# Fitting a minibinder to a PaaI family thioesterase

A histidine sits midway along a strand of this target, a PaaI family thioesterase from Alphaproteobacteria, with arginine-bearing loops and a helix nearby. A 69-residue, three-helix minibinder is modelled against this surface. Every structure and outcome here comes from computation, not from an assay.

Target: MADASQAVAPEAHEVNPRAHARSAVADTLGLTFTHLSRDRVSAELPARAELANRKNILSGGVLMALADILGGTAASANLPPGAGTTTIESKTNFFAPVELGDTVFAECTPLHRGRTTMVWQTRITRRDGKLVAMVTQTQLVMAVQTQPS

Starting binder: MSQEEEARELIELMERAMEEEEYRLLFLAAEAVQTKIDKGEFDDLPEELKEEIEELLEKAEELEEEEEQ

Predicted starting complex, target first:
Amino acid sequence: MADASQAVAPEAHEVNPRAHARSAVADTLGLTFTHLSRDRVSAELPARAELANRKNILSGGVLMALADILGGTAASANLPPGAGTTTIESKTNFFAPVELGDTVFAECTPLHRGRTTMVWQTRITRRDGKLVAMVTQTQLVMAVQTQPS
Amino acid sequence: MSQEEEARELIELMERAMEEEEYRLLFLAAEAVQTKIDKGEFDDLPEELKEEIEELLEKAEELEEEEEQ
């Protein structure tokens, strides 16, 4: 049974590989990558009204999604050739609110890069520099058989 | 980290991604580069790096068009 809760990704847009480069969630959130290296991935996200909870505060779930995207990207940049990855643990601590009209800045850096697991930490701040949230994620490194031809 | 250091890290990742045919990472790195350019954060880079960035962005665009084929 198709999982209607996730809706089939529009990767059926078979002529647009840019849709494959960024997830539909990243596009929906409106995040913008600002750095990408093996040791650091960063992005920013405007706190739009569509992302707020009922108190006009940026949703905690949005912060979690932002970090998930960065951690997944960081892990991908560190995989052996042909390997895959999946997130198996994620924990968030929230420290301060983000009001509408602000912007959050996320920076993801490694805590552990092992053969079978990686652990990434994403620090999220708002425009005045205050720490809003800290996320720690664990990804499994999955060896995938790949034919060079 | 200085803007020059960030530019060199982005260039390194883009070159490696092209070499390994990791096109998703290449296009995300190109997005980060374009964002820096749009914000004026790369305005003061040495001209050699600006030219290298421009060439990499053009190559990424060509590869993106090929992937759309």
């Amino acid at each position: 049974m198709a999982d209607a809760s996730q809706a089939v990704a529009p990767e059926a847009h078979e002529v647009n590989p840019r849709a494959h480069a960024r997830s539909a969630v990243a596009d929906t959130l409106g995040l913008t990558f600002t750095h990408l290296s093996r040791d650091r991935v960063s992005a920013e996200l405007p706190a739009r009204a569509e992302l707020a909870n009922r108190k006009n505060i940026l949703s905690g779930g949005v912060l979690m999604a932002l970090a998930d995207i960065l951690g997944g990207t960081a892990a991908s940049a560190n995989l052996p050739p042909g390997a895959g990855t999946t997130t198996i643990e994620s924990k968030t601590n929230f420290f301060a609110p983000v009001e509408l009209g602000d912007t959050v800045f996320a920076e993801c850096t490694p805590l552990h890069r092992g053969r079978t697991t990686m652990v990434w930490q994403t620090r999220i701040t708002r425009r005045d520099g205050k720490l809003v949230a800290m996320v720690t994620q664990t990804q499994l490194v999955m060896a995938v058989q790949t034919q060079p031809s | 980290m200085s803007q020059e250091e960030e530019a060199r890290e982005l260039i390194e990742l883009m070159e490696r991604a092209m070499e390994e045919e990791e096109y998703r990472l290449l296009f995300l790195a190109a997005e980060a580069v374009q964002t820096k350019i749009d914000k004026g954060e790369f305005d003061d880079l040495p001209e050699e790096l600006k030219e290298e960035i421009e060439e990499l962005l053009e190559k990424a665009e060509e590869l993106e068009e090929e992937e759309e084929q």

All substitutions are in the binder. Each trial is compared with the parent, the best design so far.

## The target's central strand and its surroundings

Problem 1. Is Arg16 to Gln predicted to impair binding?

Solution. No, predicted binding is left intact. In helix 1, Arg16 lies against target Arg38, pairing two positive charges. Gln removes that repulsion but only grazes Arg38 and Ala77, so the effects may cancel. The parent stays.

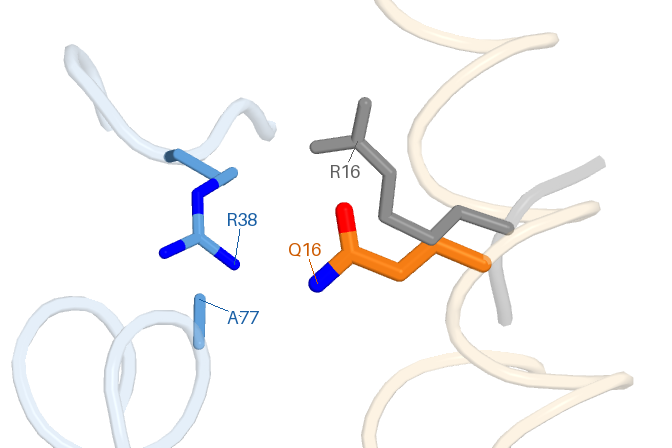
Arg16 to Gln near target Arg38 and Ala77, with the old side chain gray, the new one orange and target residues blue. Each close-up shows one of several predicted models, with close polar atoms joined by dashes; the text follows the consensus of the predictions, so the two can differ.

Problem 2. Ala32 to Val would impair predicted recognition of the target. True?

Solution. Not true; predicted recognition improves. Ala32, in helix 2, rests on target Phe33, Thr34 and His35. Val keeps Phe33 and Thr34 as the pose shifts, and binder Glu20 reaches target Pro81. A larger hydrophobic group may sit better on the strand, though other contacts are lost and the cause is uncertain. Val32 is carried forward.

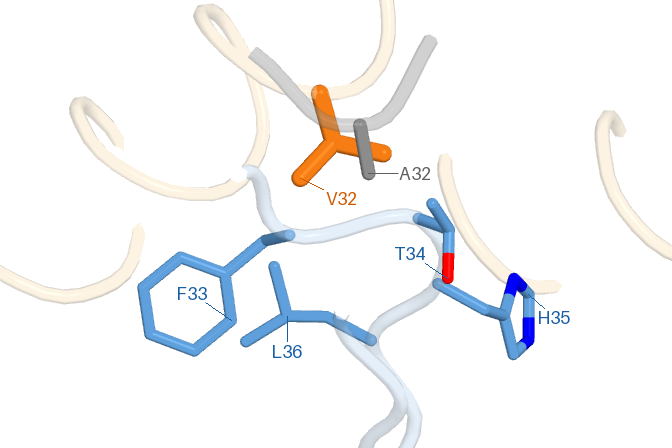
Ala32 to Val beside target Phe33, Thr34, His35 and Leu36.

Problem 3. Does Val32 to Ile compromise modelled binding?

Solution. No, it is about the same. Ile adds target His35 and Leu36 to Val's contacts without benefit, suggesting that Val already supplies enough bulk. Val stays.

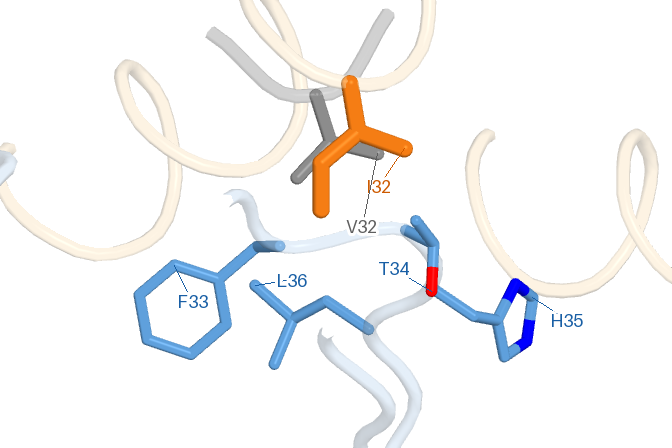
Val32 to Ile beside target Phe33, Thr34, His35 and Leu36.

Problem 4. Is the predicted effect of Glu6 to Leu on affinity enhancing, neutral or detrimental?

Solution. Strongly detrimental. In helix 1, Glu6 leans on target His35 and forms a salt bridge with Arg40. With Leu, the binder cannot be placed reliably. The missing negative charge is the likely cause, and Glu stays.

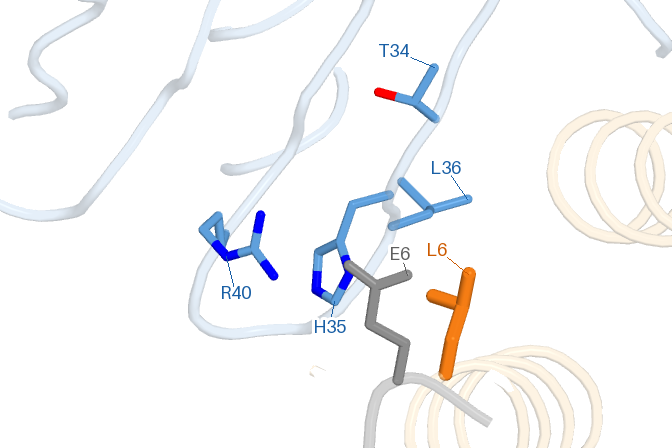
Glu6 to Leu near target His35 and Arg40.

Problem 5. Is Leu28 to Ile expected to impair binding?

Solution. No, expected binding holds. Leu28, in helix 2, covers hydrophobic target Phe33 and Leu36. In a shifted pose, Ile keeps Phe33 and trades Leu36 for Arg22 and Thr73. Either shape seems acceptable, and Leu stays.

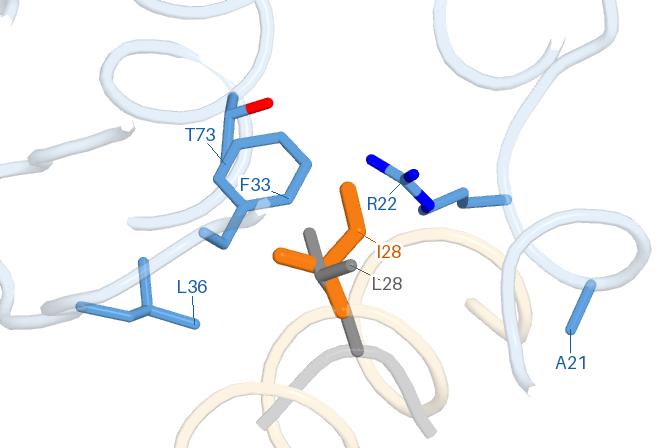
Leu28 to Ile among target Arg22, Phe33, Leu36 and Thr73.

## The flanks of the binder's second helix

Problem 6. Together, Glu20 to Lys, Phe27 to Arg and Glu31 to Arg would impair predicted recognition. True?

Solution. True, and severely. Lys20 still touches target Pro81. However, position 27 gives up its packing on target Ala21, position 31 loses its salt bridge to target Arg22, and both new arginines sit near Arg22. Repulsion is plausible, although no single substitution can be blamed. The parent stays.

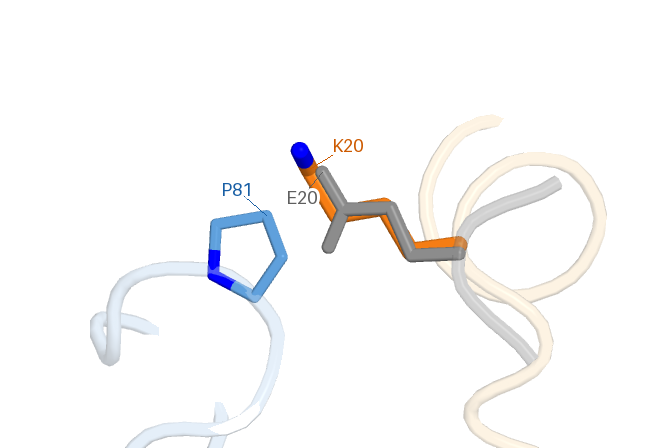
Glu20 to Lys beside target Pro81.

Problem 7. Do Arg16 to Met, Arg24 to Tyr and Glu54 to Gln compromise modelled binding?

Solution. No, it is essentially unchanged. The pose shifts, with Met16 only brushing target Arg38 and Ala77. Tyr24 skims target His20 and Ala21, where Arg24 had packed, and position 54 has no lasting contact either way. Neither arginine appears essential, but the parent stays.

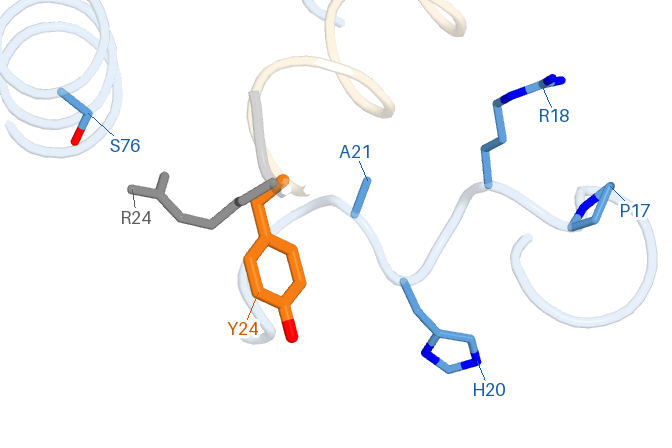
Arg24 to Tyr near target His20 and Ala21.

Problem 8. How does Thr35 to Tyr affect predicted affinity: is it enhancing, neutral or detrimental?

Solution. Enhancing. Binder Thr35, in helix 2, scarcely reaches target Thr32. Tyr lies across target Thr32 and Thr34 and hydrogen bonds to Glu44, while binder Val32 and Lys36 gain contact with target His35. A long ring with a polar tip seems well suited to spanning this strand surface. Tyr35 is carried forward.

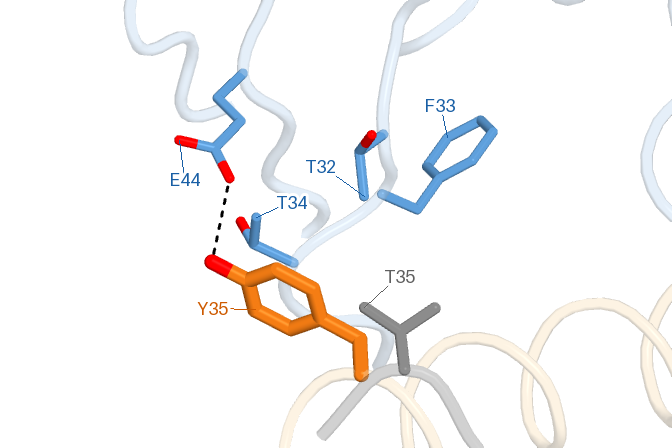
Thr35 to Tyr beside target Thr32, Thr34 and Glu44.

Problem 9. Are Arg8 to Lys, Arg24 to Tyr and Glu64 to Ala predicted to impair binding?

Solution. No, predicted binding is intact. Position 8 makes no stable contact as either residue. Arg24 has none in this parent, whereas Tyr packs on target Ala21. Ala64 loses Glu's faint touch on target Ala19. These peripheral changes bring no net gain, so the parent stays.

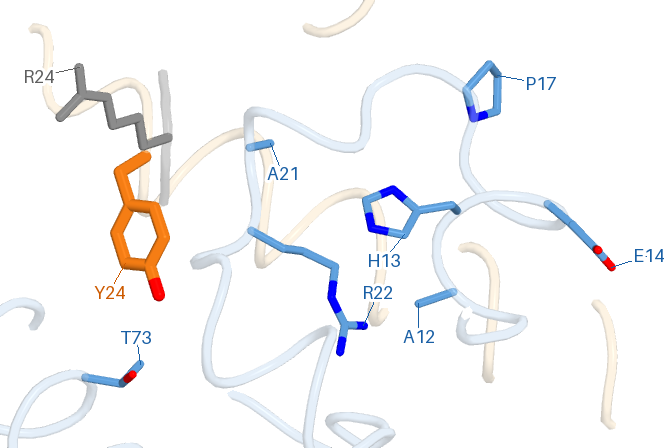
Arg24 to Tyr near target Pro17, Ala21 and Arg22.

## The target's loops and helix

Problem 10. Glu12 to Ser, Glu64 to Ala and Glu67 to Leu would impair predicted recognition. True?

Solution. Not true; the prediction improves. Position 12 has no persistent contact before or after. In helix 3, Ala64 now packs on target Arg18, and Leu67 covers Pro17, where Glu had no steady partner. Binder Phe27 also settles on both, and Arg24 bonds to the backbone of target Ala21. Nonpolar cover for this loop may explain the gain, but no substitution is isolated, and Ala64 was also in the neutral trial 9. All three are carried forward.

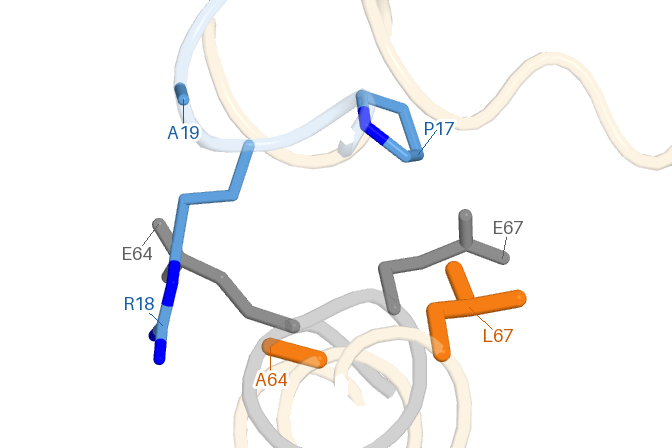
Glu67 to Leu and Glu64 to Ala beside target Pro17, Arg18 and Ala19.

Problem 11. Do Arg16 to Met, Glu20 to Asn and Leu25 to Ile compromise computed binding?

Solution. No, it holds steady. Met16 packs on target Arg38 without the charge conflict, and Asn20 keeps target Pro81. In helix 2, Ile25 adds target Ser76 to Leu's contact with Ala77. Packing is largely preserved, which may explain the tie. The parent stays.

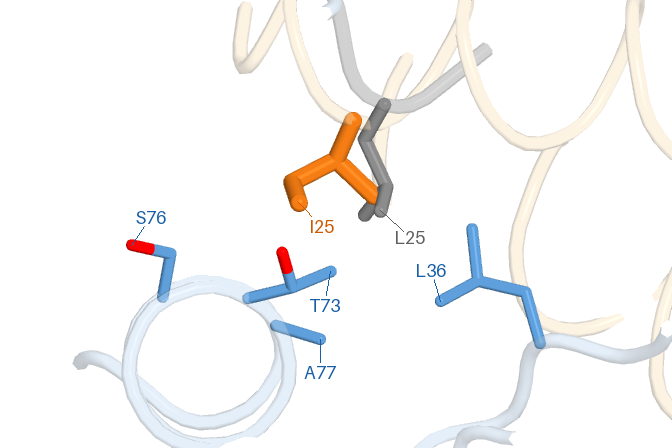
Leu25 to Ile beside target Ser76 and Ala77.

Problem 12. Are Glu20 to Asn, Glu22 to Asn and Leu25 to Ile enhancing, neutral or detrimental to predicted affinity?

Solution. Neutral. Asn20 and Ile25 behave as before. In a binder loop, Glu22 hardly meets target Gly82, whereas Asn bonds to the backbone of Ser76. Binder Tyr35 loses its bond to target Glu44, so gains and losses may balance. The parent stays.

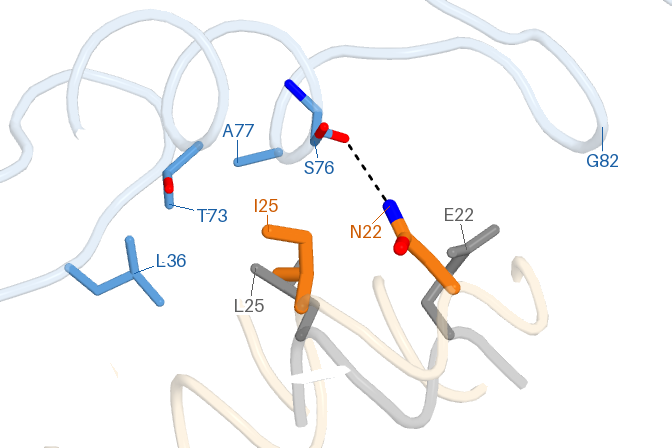
Leu25 to Ile and Glu22 to Asn near target Ser76, Ala77 and Gly82.

## Around the target's His35 and Ala77

Problem 13. Is Glu6 to Ala expected to impair binding?

Solution. Yes, expected binding is impaired. Ala loses the salt bridge to target Arg40 and only just reaches His35. Distant contacts also go, including binder Leu67 on target Pro17. As with Leu, removing the acid appears to loosen an anchor. Glu stays.

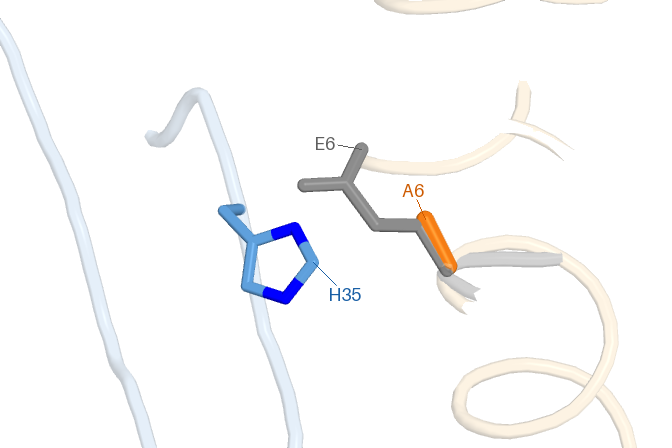
Glu6 to Ala beside target His35, with the old binder laid onto the new pose.

Problem 14. Leu10 to Met, Leu25 to Gln and Glu68 to Asp would impair predicted recognition. True?

Solution. True, by a wide margin. Met10, in helix 1, keeps target Leu36 but loses His35, and binder Glu9 loses its bond to that histidine. Gln25 stays on target Ala77 and bonds to the backbone of Ser76. Asp68 bonds to target Asn16, which Glu only grazed. The new bonds may not repay weaker packing and a polar group in a hydrophobic spot, but the causes cannot be separated. The parent stays.

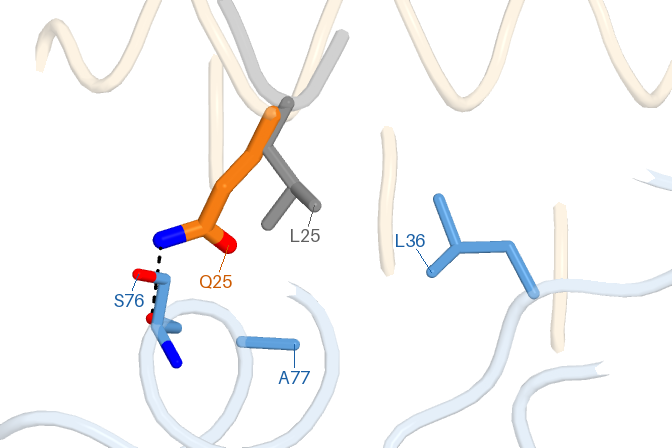
Leu25 to Gln near target Leu36, Ser76 and Ala77.

Problem 15. Does Leu25 to Ile alone compromise modelled binding?

Solution. No, it is about equal. Ile retains target Ala77 and adds Ser76, as in trials 11 and 12. Either hydrophobic side chain seems to serve, and Leu stays.

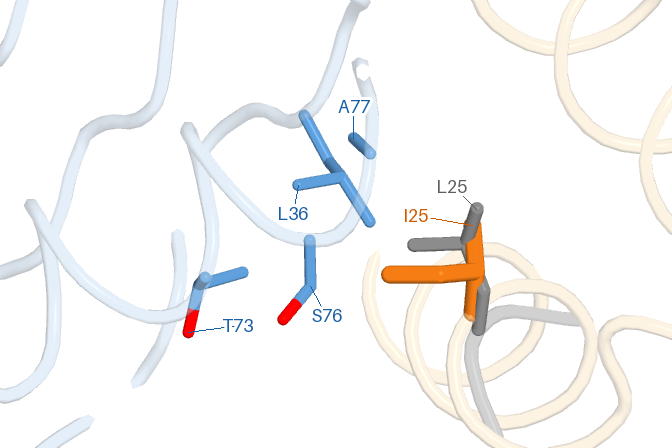
Leu25 to Ile against target Ser76 and Ala77.

Problem 16. Are Glu6 to Asp, Glu31 to Ser and Lys36 to Arg enhancing, neutral or detrimental to predicted affinity?

Solution. Neutral. Asp6 preserves both the packing on target His35 and the Arg40 salt bridge, supporting the idea that charge matters here. Ser31 lets go of target Arg22. Arg36 keeps Lys's bond to the backbone of target Thr34 and hydrogen bonds to His35, where Lys packed. The parent stays.

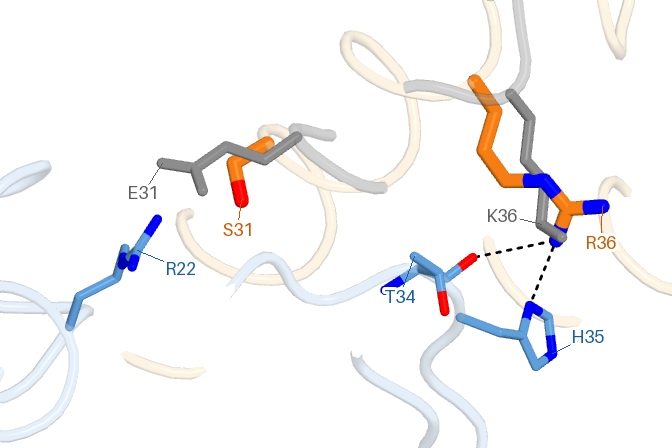
Lys36 to Arg and Glu31 to Ser near target Arg22, Thr34 and His35.

## What the target wants

The best design comes from trial 10 and is predicted to bind far better than the start. It carries Ser12, Val32, Tyr35, Ala64 and Leu67.

Final binder: MSQEEEARELISLMERAMEEEEYRLLFLAAEVVQYKIDKGEFDDLPEELKEEIEELLEKAEELAEELEQ

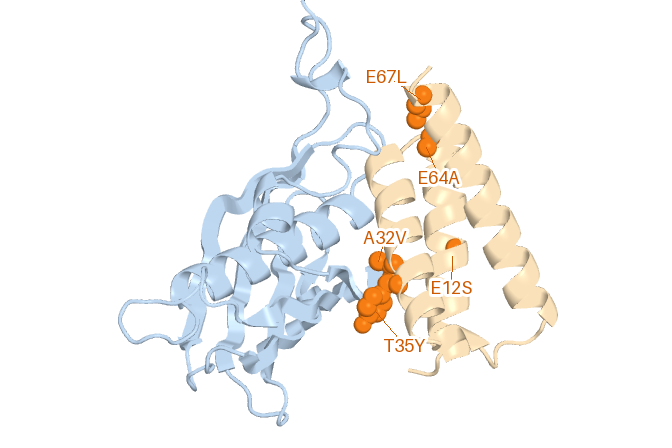
The final complex, with the target pale blue, the binder pale orange and side chains that differ from the start as orange spheres.

The predictions favor an acid at binder position 6, facing target Arg40 and His35. They favor Val or Ile at 32 and Tyr at 35 along the target strand, and Leu or Ile at 25 and 28 against target Ala77 and Phe33 respectively. Nonpolar residues at 64 and 67 appear to suit target Arg18 and Pro17, though that evidence comes from a combined change. Binder positions 16, 20 and 24 tolerate some variety.

The predictions argue most clearly against removing the acid at 6. Combined trials also caution against positive charges at 27 and 31 near target Arg22, and against pairing a polar residue at 25 with replacement of Leu10, which rests on target His35 and Leu36.